Student: How does an antibody fit a surface that mixes charges of both signs with aromatic rings and exposed loop backbone? That is the problem posed by this site on a Cro/C1-type HTH DNA-binding domain protein.

The target sequence is: MLMVVDIKLREILEKRGHSGKPYRQLAQEIGISHVPLWKMLNGEPYNPSLEMLDKICTFLRCQPGDILRRRR

The starting antibody Fv is: VH: QVQLVQSGAEVKKPGASVKVSCKASGYTFTSYTINWVRQAPGQGLEWMGLINPSTGSTNYAQKLQGRVTMTTDTSTSTAYMELRSLRSDDTAVYYCARAEGPEGFAYWGQGTLVTVSS VL: DIQMTQSPSSLSASVGDRVTITCKASQNIEINLGWYQQKPGKAPKRLIYSGNTLQSGVPSRFSGSGSGTEFTLTISNLQPEDFATYYCQQNYIRPFTFGQGTKLEIK

Backbone model:
């Protein structure tokens, strides 16, 4: 079954001025593990929990809909 | 016992297309990207792109954008790489590899030689 | 794109020697670097990942070091089966680029 929801985390990190930060430092600041962050940034299979989305949105001062995009 | 088994060697003329298959076994196919890497004779390794089998999402090397299509068939656990408008400098061994997250590629297919000659 | 530059392009050494291969990244890749061995006609084999973690089944005479932009692969007590080409690869941000390779010739 194809999942059609993409994680656009790299794009919002760029918009919020975090594109130059080492990703292990960024993971620590968000409060998540670095491997999930790497996967989301590089398009690897990963299903973030609601808790993880909450941490990311808290850090970026955004909504889950800013990170998740359903294709079409 | 992760295995990636690729389709056999191909001989093509310039302007044609080639589609190489990579059948995966021994793991959950949709949990890892399949990456494609090629190597021209006597040359180094060149990353071509990847596909996420769970979403169908792809990312291609810029020099190949517009000529390459990567797909999967999850029912057969098979990845495909199609390269169009072939040129003589596309002659290479084409590898599929499974990404281990940020830890690189532990499992590789055996390689598929594609020869492009007039 | 992150460019990976290996040095030397080739080297010759004797059995029992210690050799070092260097890989430089065009920007900080933290520790996200792997080393691969390739013998003629074969797919690459991962030796080291995450900069210094030895792949299971790889002899301990292989070691990796470095972080940021400079990394080294060291082969101690060189054996005849170590004749091969060695590649580094960054796994930090796609495209996941390789170094151009280092051909190690024994003797």
């Amino acid at each position: 079954m194809l999942m059609v929801v993409d994680i656009k985390l790299r794009e919002i990190l760029e918009k919020r001025g975090h594109s130059g930060k080492p990703y292990r430092q960024l993971a620590q600041e968000i409060g998540i593990s670095h491997v999930p962050l790497w996967k989301m940034l590089n398009g690897e299979p990963y299903n973030p929990s609601l808790e993880m989305l909450d941490k990311i949105c808290t850090f970026l001062r955004c909504q889950p809909g800013d990170i998740l995009r359903r294709r079409r | 016992q992760v295995q990636l088994v690729q389709s056999g060697a191909e001989v093509k003329k310039p302007g044609a297309s080639v589609k190489v298959s990579c059948k995966a076994s021994g793991y959950t196919f949709t949990s890892y990207t399949i990456n494609w890497v090629r190597q021209a004779p006597g040359q180094g390794l060149e990353w071509m792109g990847l596909i996420n089998p769970s979403t169908g999402s792809t990312n291609y090397a810029q020099k190949l954008q517009g000529r390459v299509t990567m797909t999967t068939d999850t029912s057969t656990s098979t990845a495909y790489m199609e390269l169009r408008s072939l040129r003589s400098d596309d002659t290479a061994v084409y590898y599929c590899a499974r990404a281990e997250g940020p830890e690189g590629f532990a499992y590789w297919g055996q390689g598929t030689l594609v020869t492009v000659s007039s | 794109d992150i460019q990976m530059t290996q040095s030397p392009s080739s080297l010759s050494a004797s059995v029992g020697d210690r050799v070092t291969i260097t890989c430089k990244a065009s920007q900080n890749i933290e520790i996200n670097l792997g080393w691969y061995q390739q013998k003629p006609g074969k797919a690459p084999k991962r030796l080291i990942y995450s900069g210094n973690t030895l792949q299971s089944g790889v002899p301990s005479r292989f070691s990796g070091s470095g972080s940021g932009t400079e990394f080294t692969l060291t082969i101690s007590n060189l054996q005849p089966e170590d004749f091969a080409t060695y590649y580094c690869q960054q796994n930090y941000i796609r495209p996941f680029t390789f170094g151009q390779g280092t051909k190690l010739e024994i003797k």

Tutor: Burying a polar group costs it its water, so the binder has to offer a partner in return while also matching the shape. Every structure and outcome here is computed, not measured. Numbering runs sequentially along each chain; residues marked VH or VL are the binder's, and the rest are the target's. Each variant is compared with the baseline, the best design so far.

Student: Take VH P102F/VL E30K. VH Pro102 in CDR-H3 rests on Val35 and Trp38. VL Glu30 in CDR-L1 lies against Pro22, Tyr23 and Arg24, hydrogen-bonding to the backbone of the last two and forming a salt bridge with Arg24. Would this be a step backward?

Tutor: Yes, predicted binding worsens sharply, and we keep the starting design. The variant has no reliable placement, so its contacts are unknown. Lysine would bring positive charge up to Arg24, and phenylalanine may be too bulky, but either could be responsible.

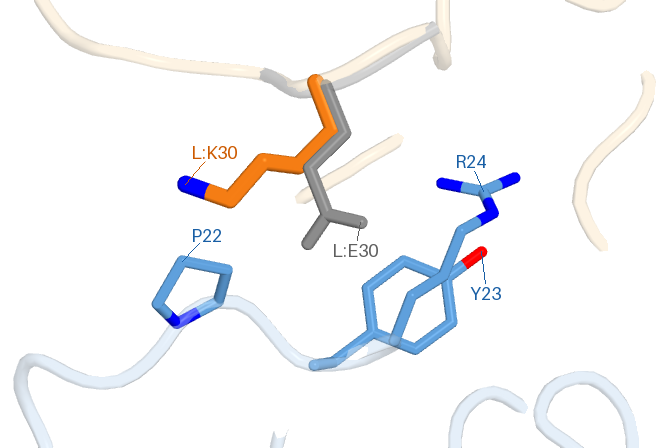
VL E30K near Pro22, Tyr23 and Arg24, overlaid on the earlier design's pose, with the old side chain gray, the new one orange and the target's residues blue. The close-ups each come from a single predicted structure, whose polar contacts are dashed; only those that persist from model to model count as bonds in the text.

Student: Consider VL N32A/F96Y. VL Asn32 hydrogen-bonds to Arg24, and VL Phe96 in CDR-L3 sits against Trp38 and Asn42. Does this raise, lower or preserve binding?

Tutor: It lowers it in the prediction. Alanine makes no lasting contact, tyrosine keeps Trp38 but loses Asn42, and VL Arg94 drops its bond to the Leu41 backbone. The missing polar partner for Arg24 and the added hydroxyl are both plausible costs.

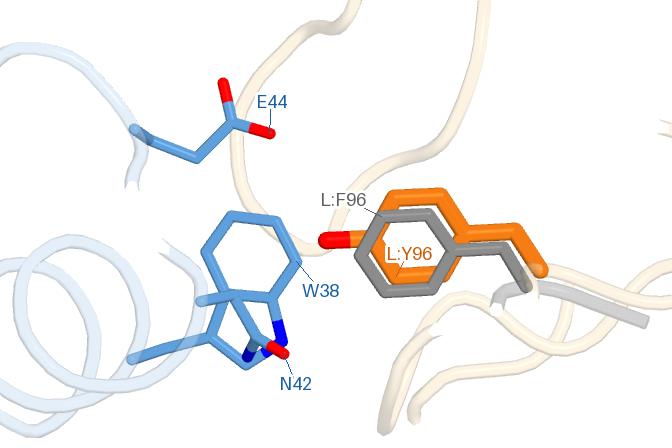
VL F96Y with the target's Trp38, Asn42 and Glu44.

Student: In VH G56S/P102T, the CDR-H2 glycine only grazes Leu2, while the proline covers Val35 and Trp38. Tell me whether the variant gains or loses affinity.

Tutor: It is predicted to lose affinity. Serine merely brushes Arg71, and threonine holds Trp38 without Val35. Proline's rigid, nonpolar ring probably suits that helical patch better, though replacing glycine may also strain its loop.

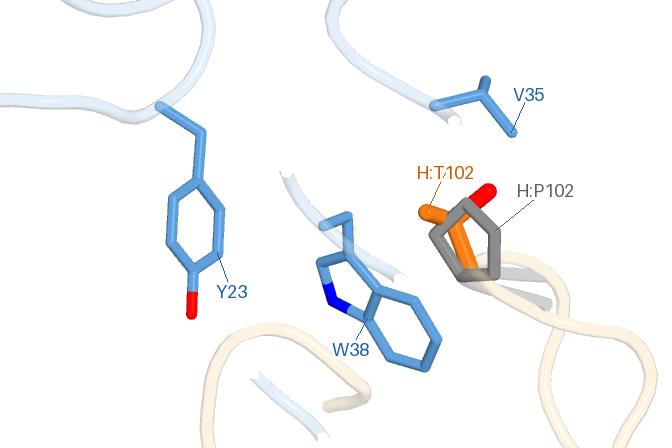
VH P102T with the target's Tyr23, Val35 and Trp38.

Student: VL N32S changes only the asparagine that bonds to Arg24. Does it bind more tightly than the baseline?

Tutor: No, modelled binding is weaker. Serine, like alanine, finds no stable contact. This lone swap shows that the position matters: a hydroxyl can accept a hydrogen bond, but on so short a side chain it probably cannot reach Arg24.

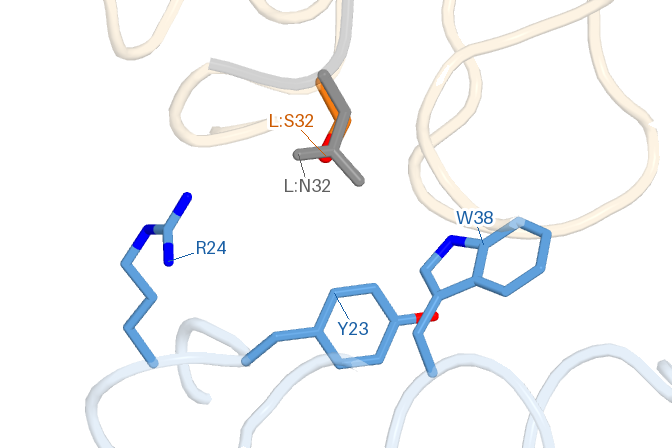
VL N32S with the target's Tyr23, Arg24 and Trp38.

Student: Next is VH G101I/VL I31Y. The CDR-H3 glycine hardly meets Trp38, and the CDR-L1 isoleucine leans on Arg24. Would that set the binder back?

Tutor: Yes, by a large predicted margin. The new isoleucine reaches Lys39, but tyrosine only skims Arg24. VL Glu30 also stops packing against Arg24, and VL Arg94 loses its Leu41 bond. The added bulk seems to disturb existing contacts, though we cannot say which swap does more.

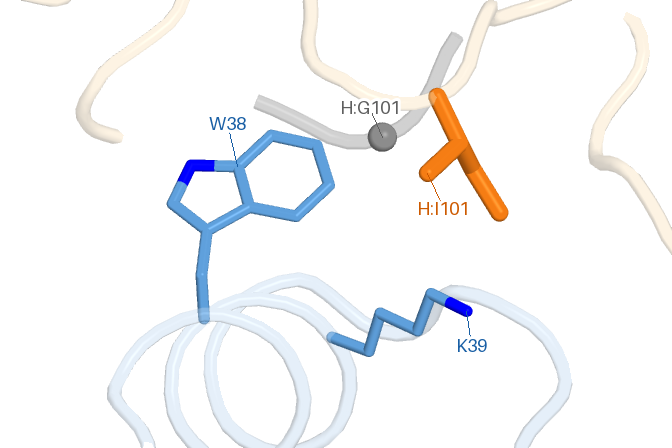
VH G101I with the target's Trp38 and Lys39.

Student: Consider VH T33S/VL R94F. VH Thr33 in CDR-H1 touches and hydrogen-bonds to Glu44. VL Arg94 in CDR-L3 bonds to the backbone of Leu41 and Asn42 and rests on Asn42, with Arg10 nearby. Is binding raised, lowered or preserved?

Tutor: Raised, according to the prediction, and both swaps enter the baseline. Serine keeps the Glu44 bond and adds another through its own backbone. Phenylalanine packs against Arg10 and Asn42 and retains the main-chain bond to Asn42. Replacing a repelling charge with a ring that can lie against arginine may outweigh the lost side-chain bonds, but the serine could share the credit.

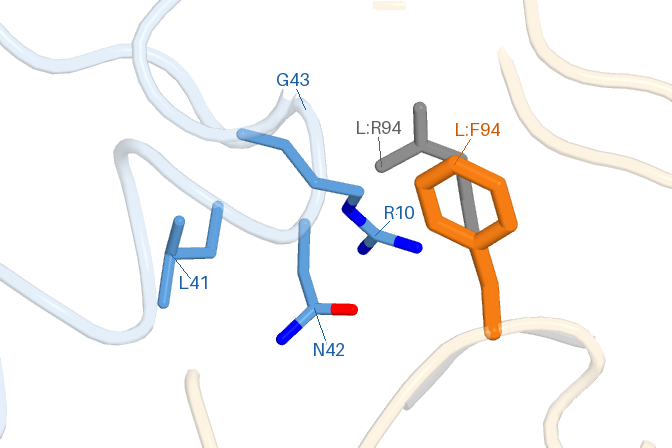
VL R94F with the target's Arg10, Leu41, Asn42 and Gly43.

Student: VH S57K/N59R alters two CDR-H2 residues on the fringe, the serine near Asp6 and Arg71, the asparagine near Gly43. Does it gain or lose affinity?

Tutor: Neither; computed affinity is about the same, so the baseline stands. Lysine forms a salt bridge with Asp6, arginine finds no regular partner, and VH Asn52 picks up a bond to the Gly43 backbone. A salt bridge at the edge may barely repay the water it displaces, or the two swaps may offset each other.

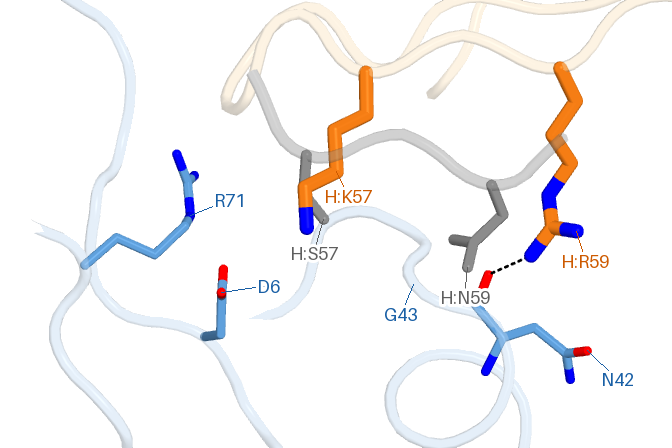
VH S57K/N59R with the target's Asp6, Asn42, Gly43 and Arg71.

Student: Now VL N32D/N91I. In this baseline VL Asn32 bonds to Tyr23 and Arg24 and packs against Tyr23, while VL Asn91 in CDR-L3 bonds to Trp38 through its backbone. Does the variant bind more tightly?

Tutor: Yes, it is predicted to, and both swaps are carried forward. Aspartate keeps the Tyr23 contacts and makes a salt bridge with Arg24. It has asparagine's reach, which alanine and serine lack, plus a complementary charge. Isoleucine preserves the backbone bond and adds nonpolar contact with Trp38. Either or both could explain the gain.

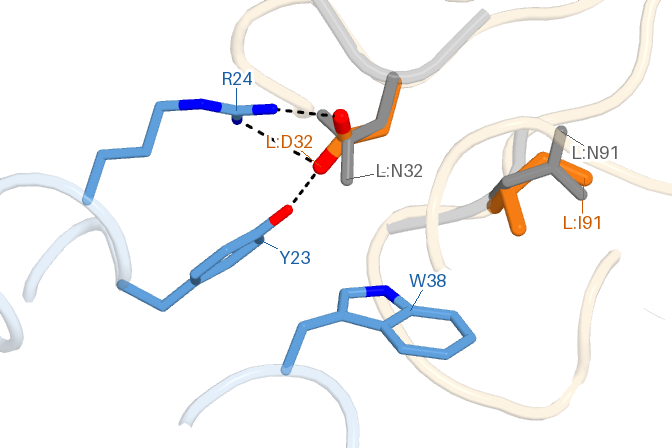
VL N32D/N91I with the target's Tyr23, Arg24 and Trp38.

Student: With VH A99Y/VL I91T, we change a CDR-H3 alanine that scarcely touches Glu44 and that isoleucine on Trp38. Would it be a step backward?

Tutor: Yes, a long one in the prediction. Tyrosine presses on Trp38 and Glu44, while threonine keeps only the backbone bond. VL Tyr92 loses its own backbone bond to Trp38, and VL Phe94 comes off Arg10. Crowding by tyrosine, the loss of nonpolar surface, or both may unsettle CDR-L3.

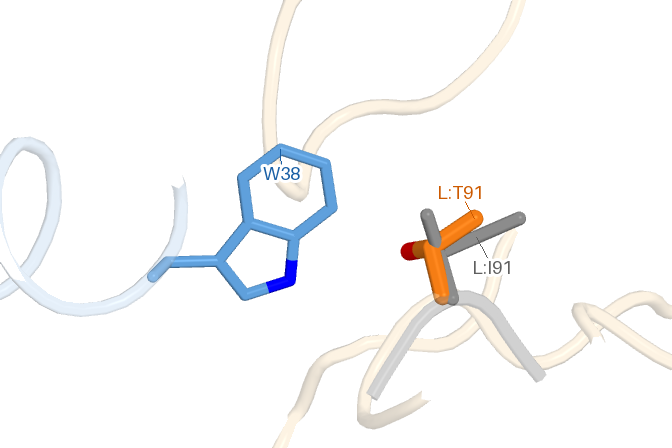
VL I91T with the target's Trp38.

Student: Consider VH S31N, at a CDR-H1 position in glancing contact with Pro45. What happens to binding?

Tutor: The prediction preserves it, and the baseline keeps its serine. Asparagine is just as loosely engaged with Pro45, so this position apparently contributes little with either residue.

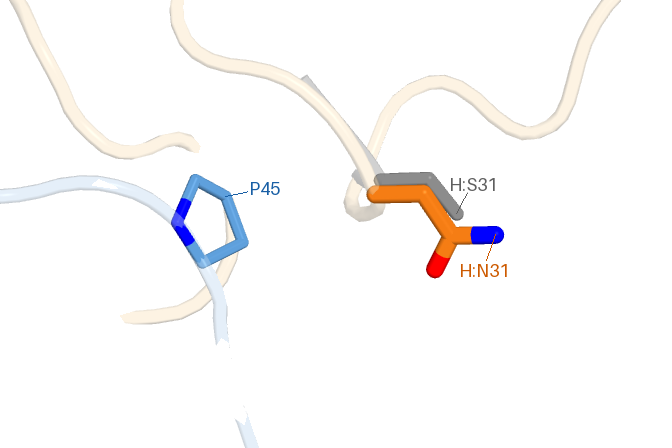
VH S31N with the target's Pro45.

Student: In VH N52F/P102I, the CDR-H2 asparagine lies on Pro45, and the proline on Val35 and Trp38. Tell me whether affinity is gained or lost.

Tutor: A great deal of predicted affinity is lost. Phenylalanine spreads over Gly43, Glu44 and Pro45, and VH Thr55 also reaches Pro45, but VH Ser33 loses both bonds to Glu44. Isoleucine, like threonine, misses Val35. The ring may cover Glu44 at the expense of its polar partner, although the proline swap could matter as much.

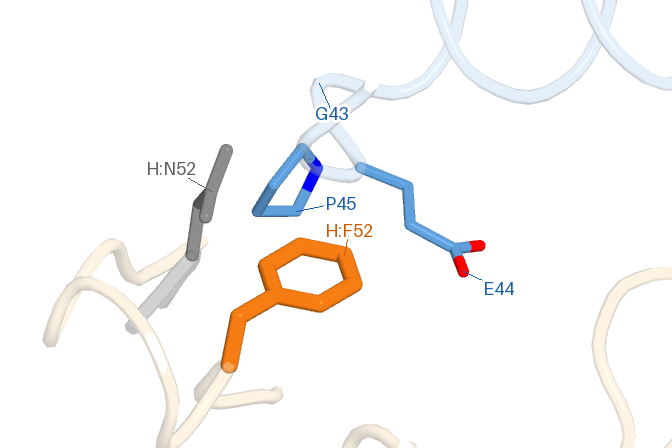
VH N52F with the target's Gly43, Glu44 and Pro45.

Student: VH L50K replaces a CDR-H2 leucine that sits against Gly43. Does it bind more tightly than the baseline?

Tutor: Yes, modelled binding is tighter, and this becomes the baseline. Lysine forms a salt bridge with Glu44 and a hydrogen bond to the Asn42 backbone. VH Asn52 gains its Gly43 bond, while VH Ser33 gives up its backbone bond to Glu44. Here a single swap earns the credit, probably because its amine satisfies both a carboxylate and a backbone carbonyl, which leucine cannot do.

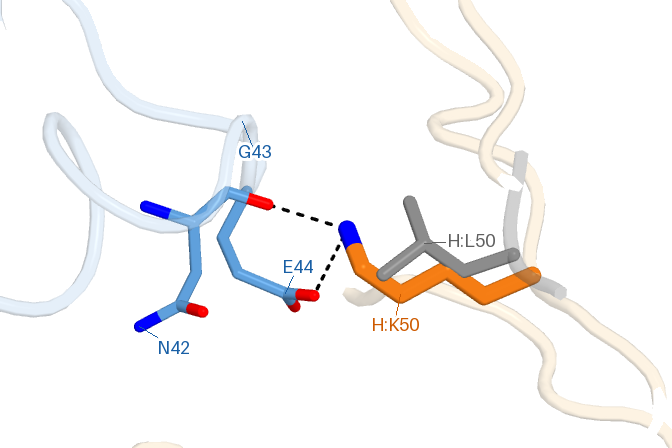
VH L50K with the target's Asn42, Gly43 and Glu44.

Student: What about VH A99Y/VL F94R? The alanine still grazes Glu44, and the phenylalanine packs against Asn42 and bonds to it through its backbone. Is this a step backward?

Tutor: Yes, predicted binding worsens. Arginine recovers the Leu41 bond but again sits near Arg10, and tyrosine hardly touches Glu44. That fits repulsion between the arginines, but this tyrosine also appears in an earlier weakened variant, so the blame is uncertain.

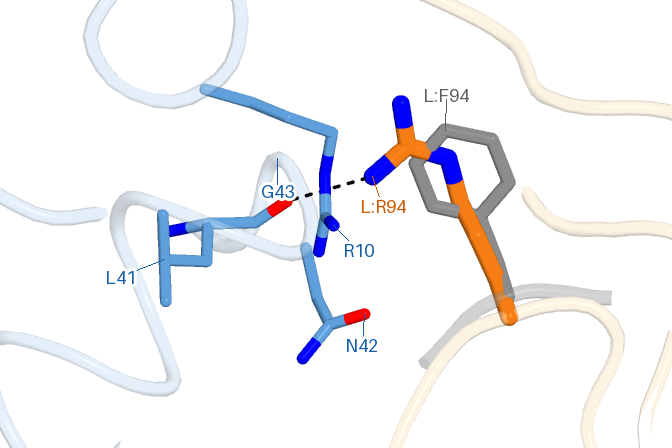
VL F94R with the target's Arg10, Leu41, Asn42 and Gly43.

Student: Consider VH Y32M/S33I in CDR-H1, where the tyrosine brushes Pro45 and the serine hydrogen-bonds to Glu44. Does it raise, lower or preserve binding?

Tutor: It lowers computed binding greatly. Methionine remains marginal, while isoleucine packs against Glu44 and Pro45 with no hydroxyl to offer. The salt bridge from VH Lys50 disappears too. Stripping Glu44 of both partners is the likely cost, though methionine could also affect the loop's shape.

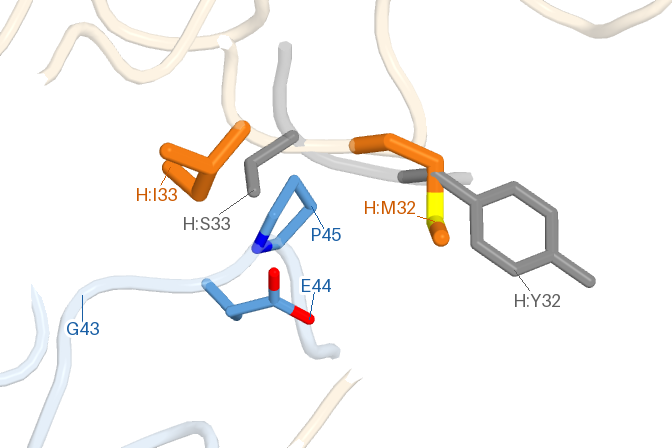
VH Y32M/S33I with the target's Gly43, Glu44 and Pro45.

Student: In VH N52Y/A99N, the asparagine now bonds to the Gly43 backbone and rests on Pro45, and the alanine is just within reach of Glu44. Is affinity gained or lost?

Tutor: Lost, by the prediction. Tyrosine keeps Pro45 but not the Gly43 bond, and the new asparagine only skims Trp38 and Glu44. VH Thr55 gains contact with Pro45 but loses its backbone bond to Arg71, and VH Ser54 loses its backbone pairing with Met3. As with phenylalanine, a ring here may disrupt neighboring hydrogen bonds, though neither swap appears alone.

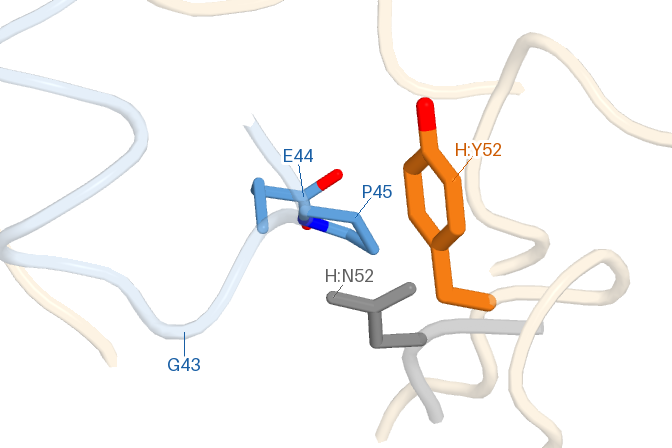
VH N52Y with the target's Gly43, Glu44 and Pro45.

Student: Which design comes out best overall?

Tutor: The one carrying VH T33S/L50K and VL N32D/N91I/R94F. It has a confidently modelled interface and is predicted to bind far better than the start.

Its sequence is: VH: QVQLVQSGAEVKKPGASVKVSCKASGYTFTSYSINWVRQAPGQGLEWMGKINPSTGSTNYAQKLQGRVTMTTDTSTSTAYMELRSLRSDDTAVYYCARAEGPEGFAYWGQGTLVTVSS VL: DIQMTQSPSSLSASVGDRVTITCKASQNIEIDLGWYQQKPGKAPKRLIYSGNTLQSGVPSRFSGSGSGTEFTLTISNLQPEDFATYYCQQIYIFPFTFGQGTKLEIK

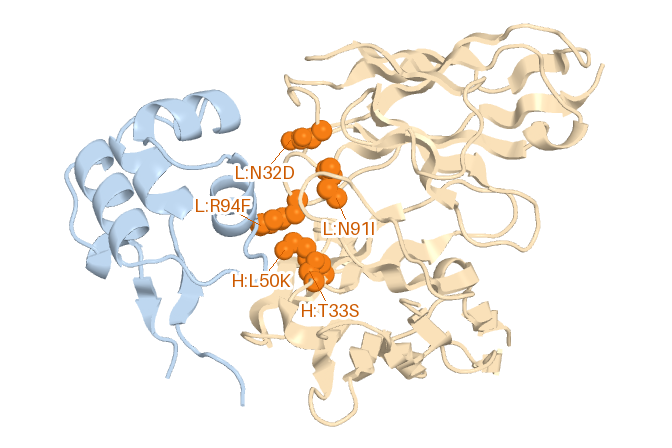
The whole final complex, with the target pale blue, the binder pale orange and the side chains that differ from the start as orange spheres.

Student: So what does this target want from a binder?

Tutor: The predictions favor matching its charges at close range. Arg24 is served by acids at VL 30 and 32, with VL Ile31 alongside, and Glu44 by lysine at VH 50 and a small hydroxyl-bearing residue at VH 33. Around Val35 and Trp38 they favor nonpolar residues: VH Pro102, VL Ile91 and VL Phe96. VL Tyr92 lies on Tyr23, VL Ile93 on Arg10, and an uncharged ring at VL 94 on Asn42. Backbone bonds from VL 91, 92 and 94 hold Trp38 and Asn42, while VH Asn52, Ser54 and Thr55 secure Gly43, Met3 and Arg71.

They disfavor a side chain too short to reach Arg24 from VL 32. With less certainty, since those swaps come in pairs, they also argue against positive charge facing Arg24 or Arg10, replacing VH Pro102, and added bulk at VH 33, 52, 99 or 101 or VL 31. The swaps at VH 31, 57 and 59, on the rim, bring no predicted gain.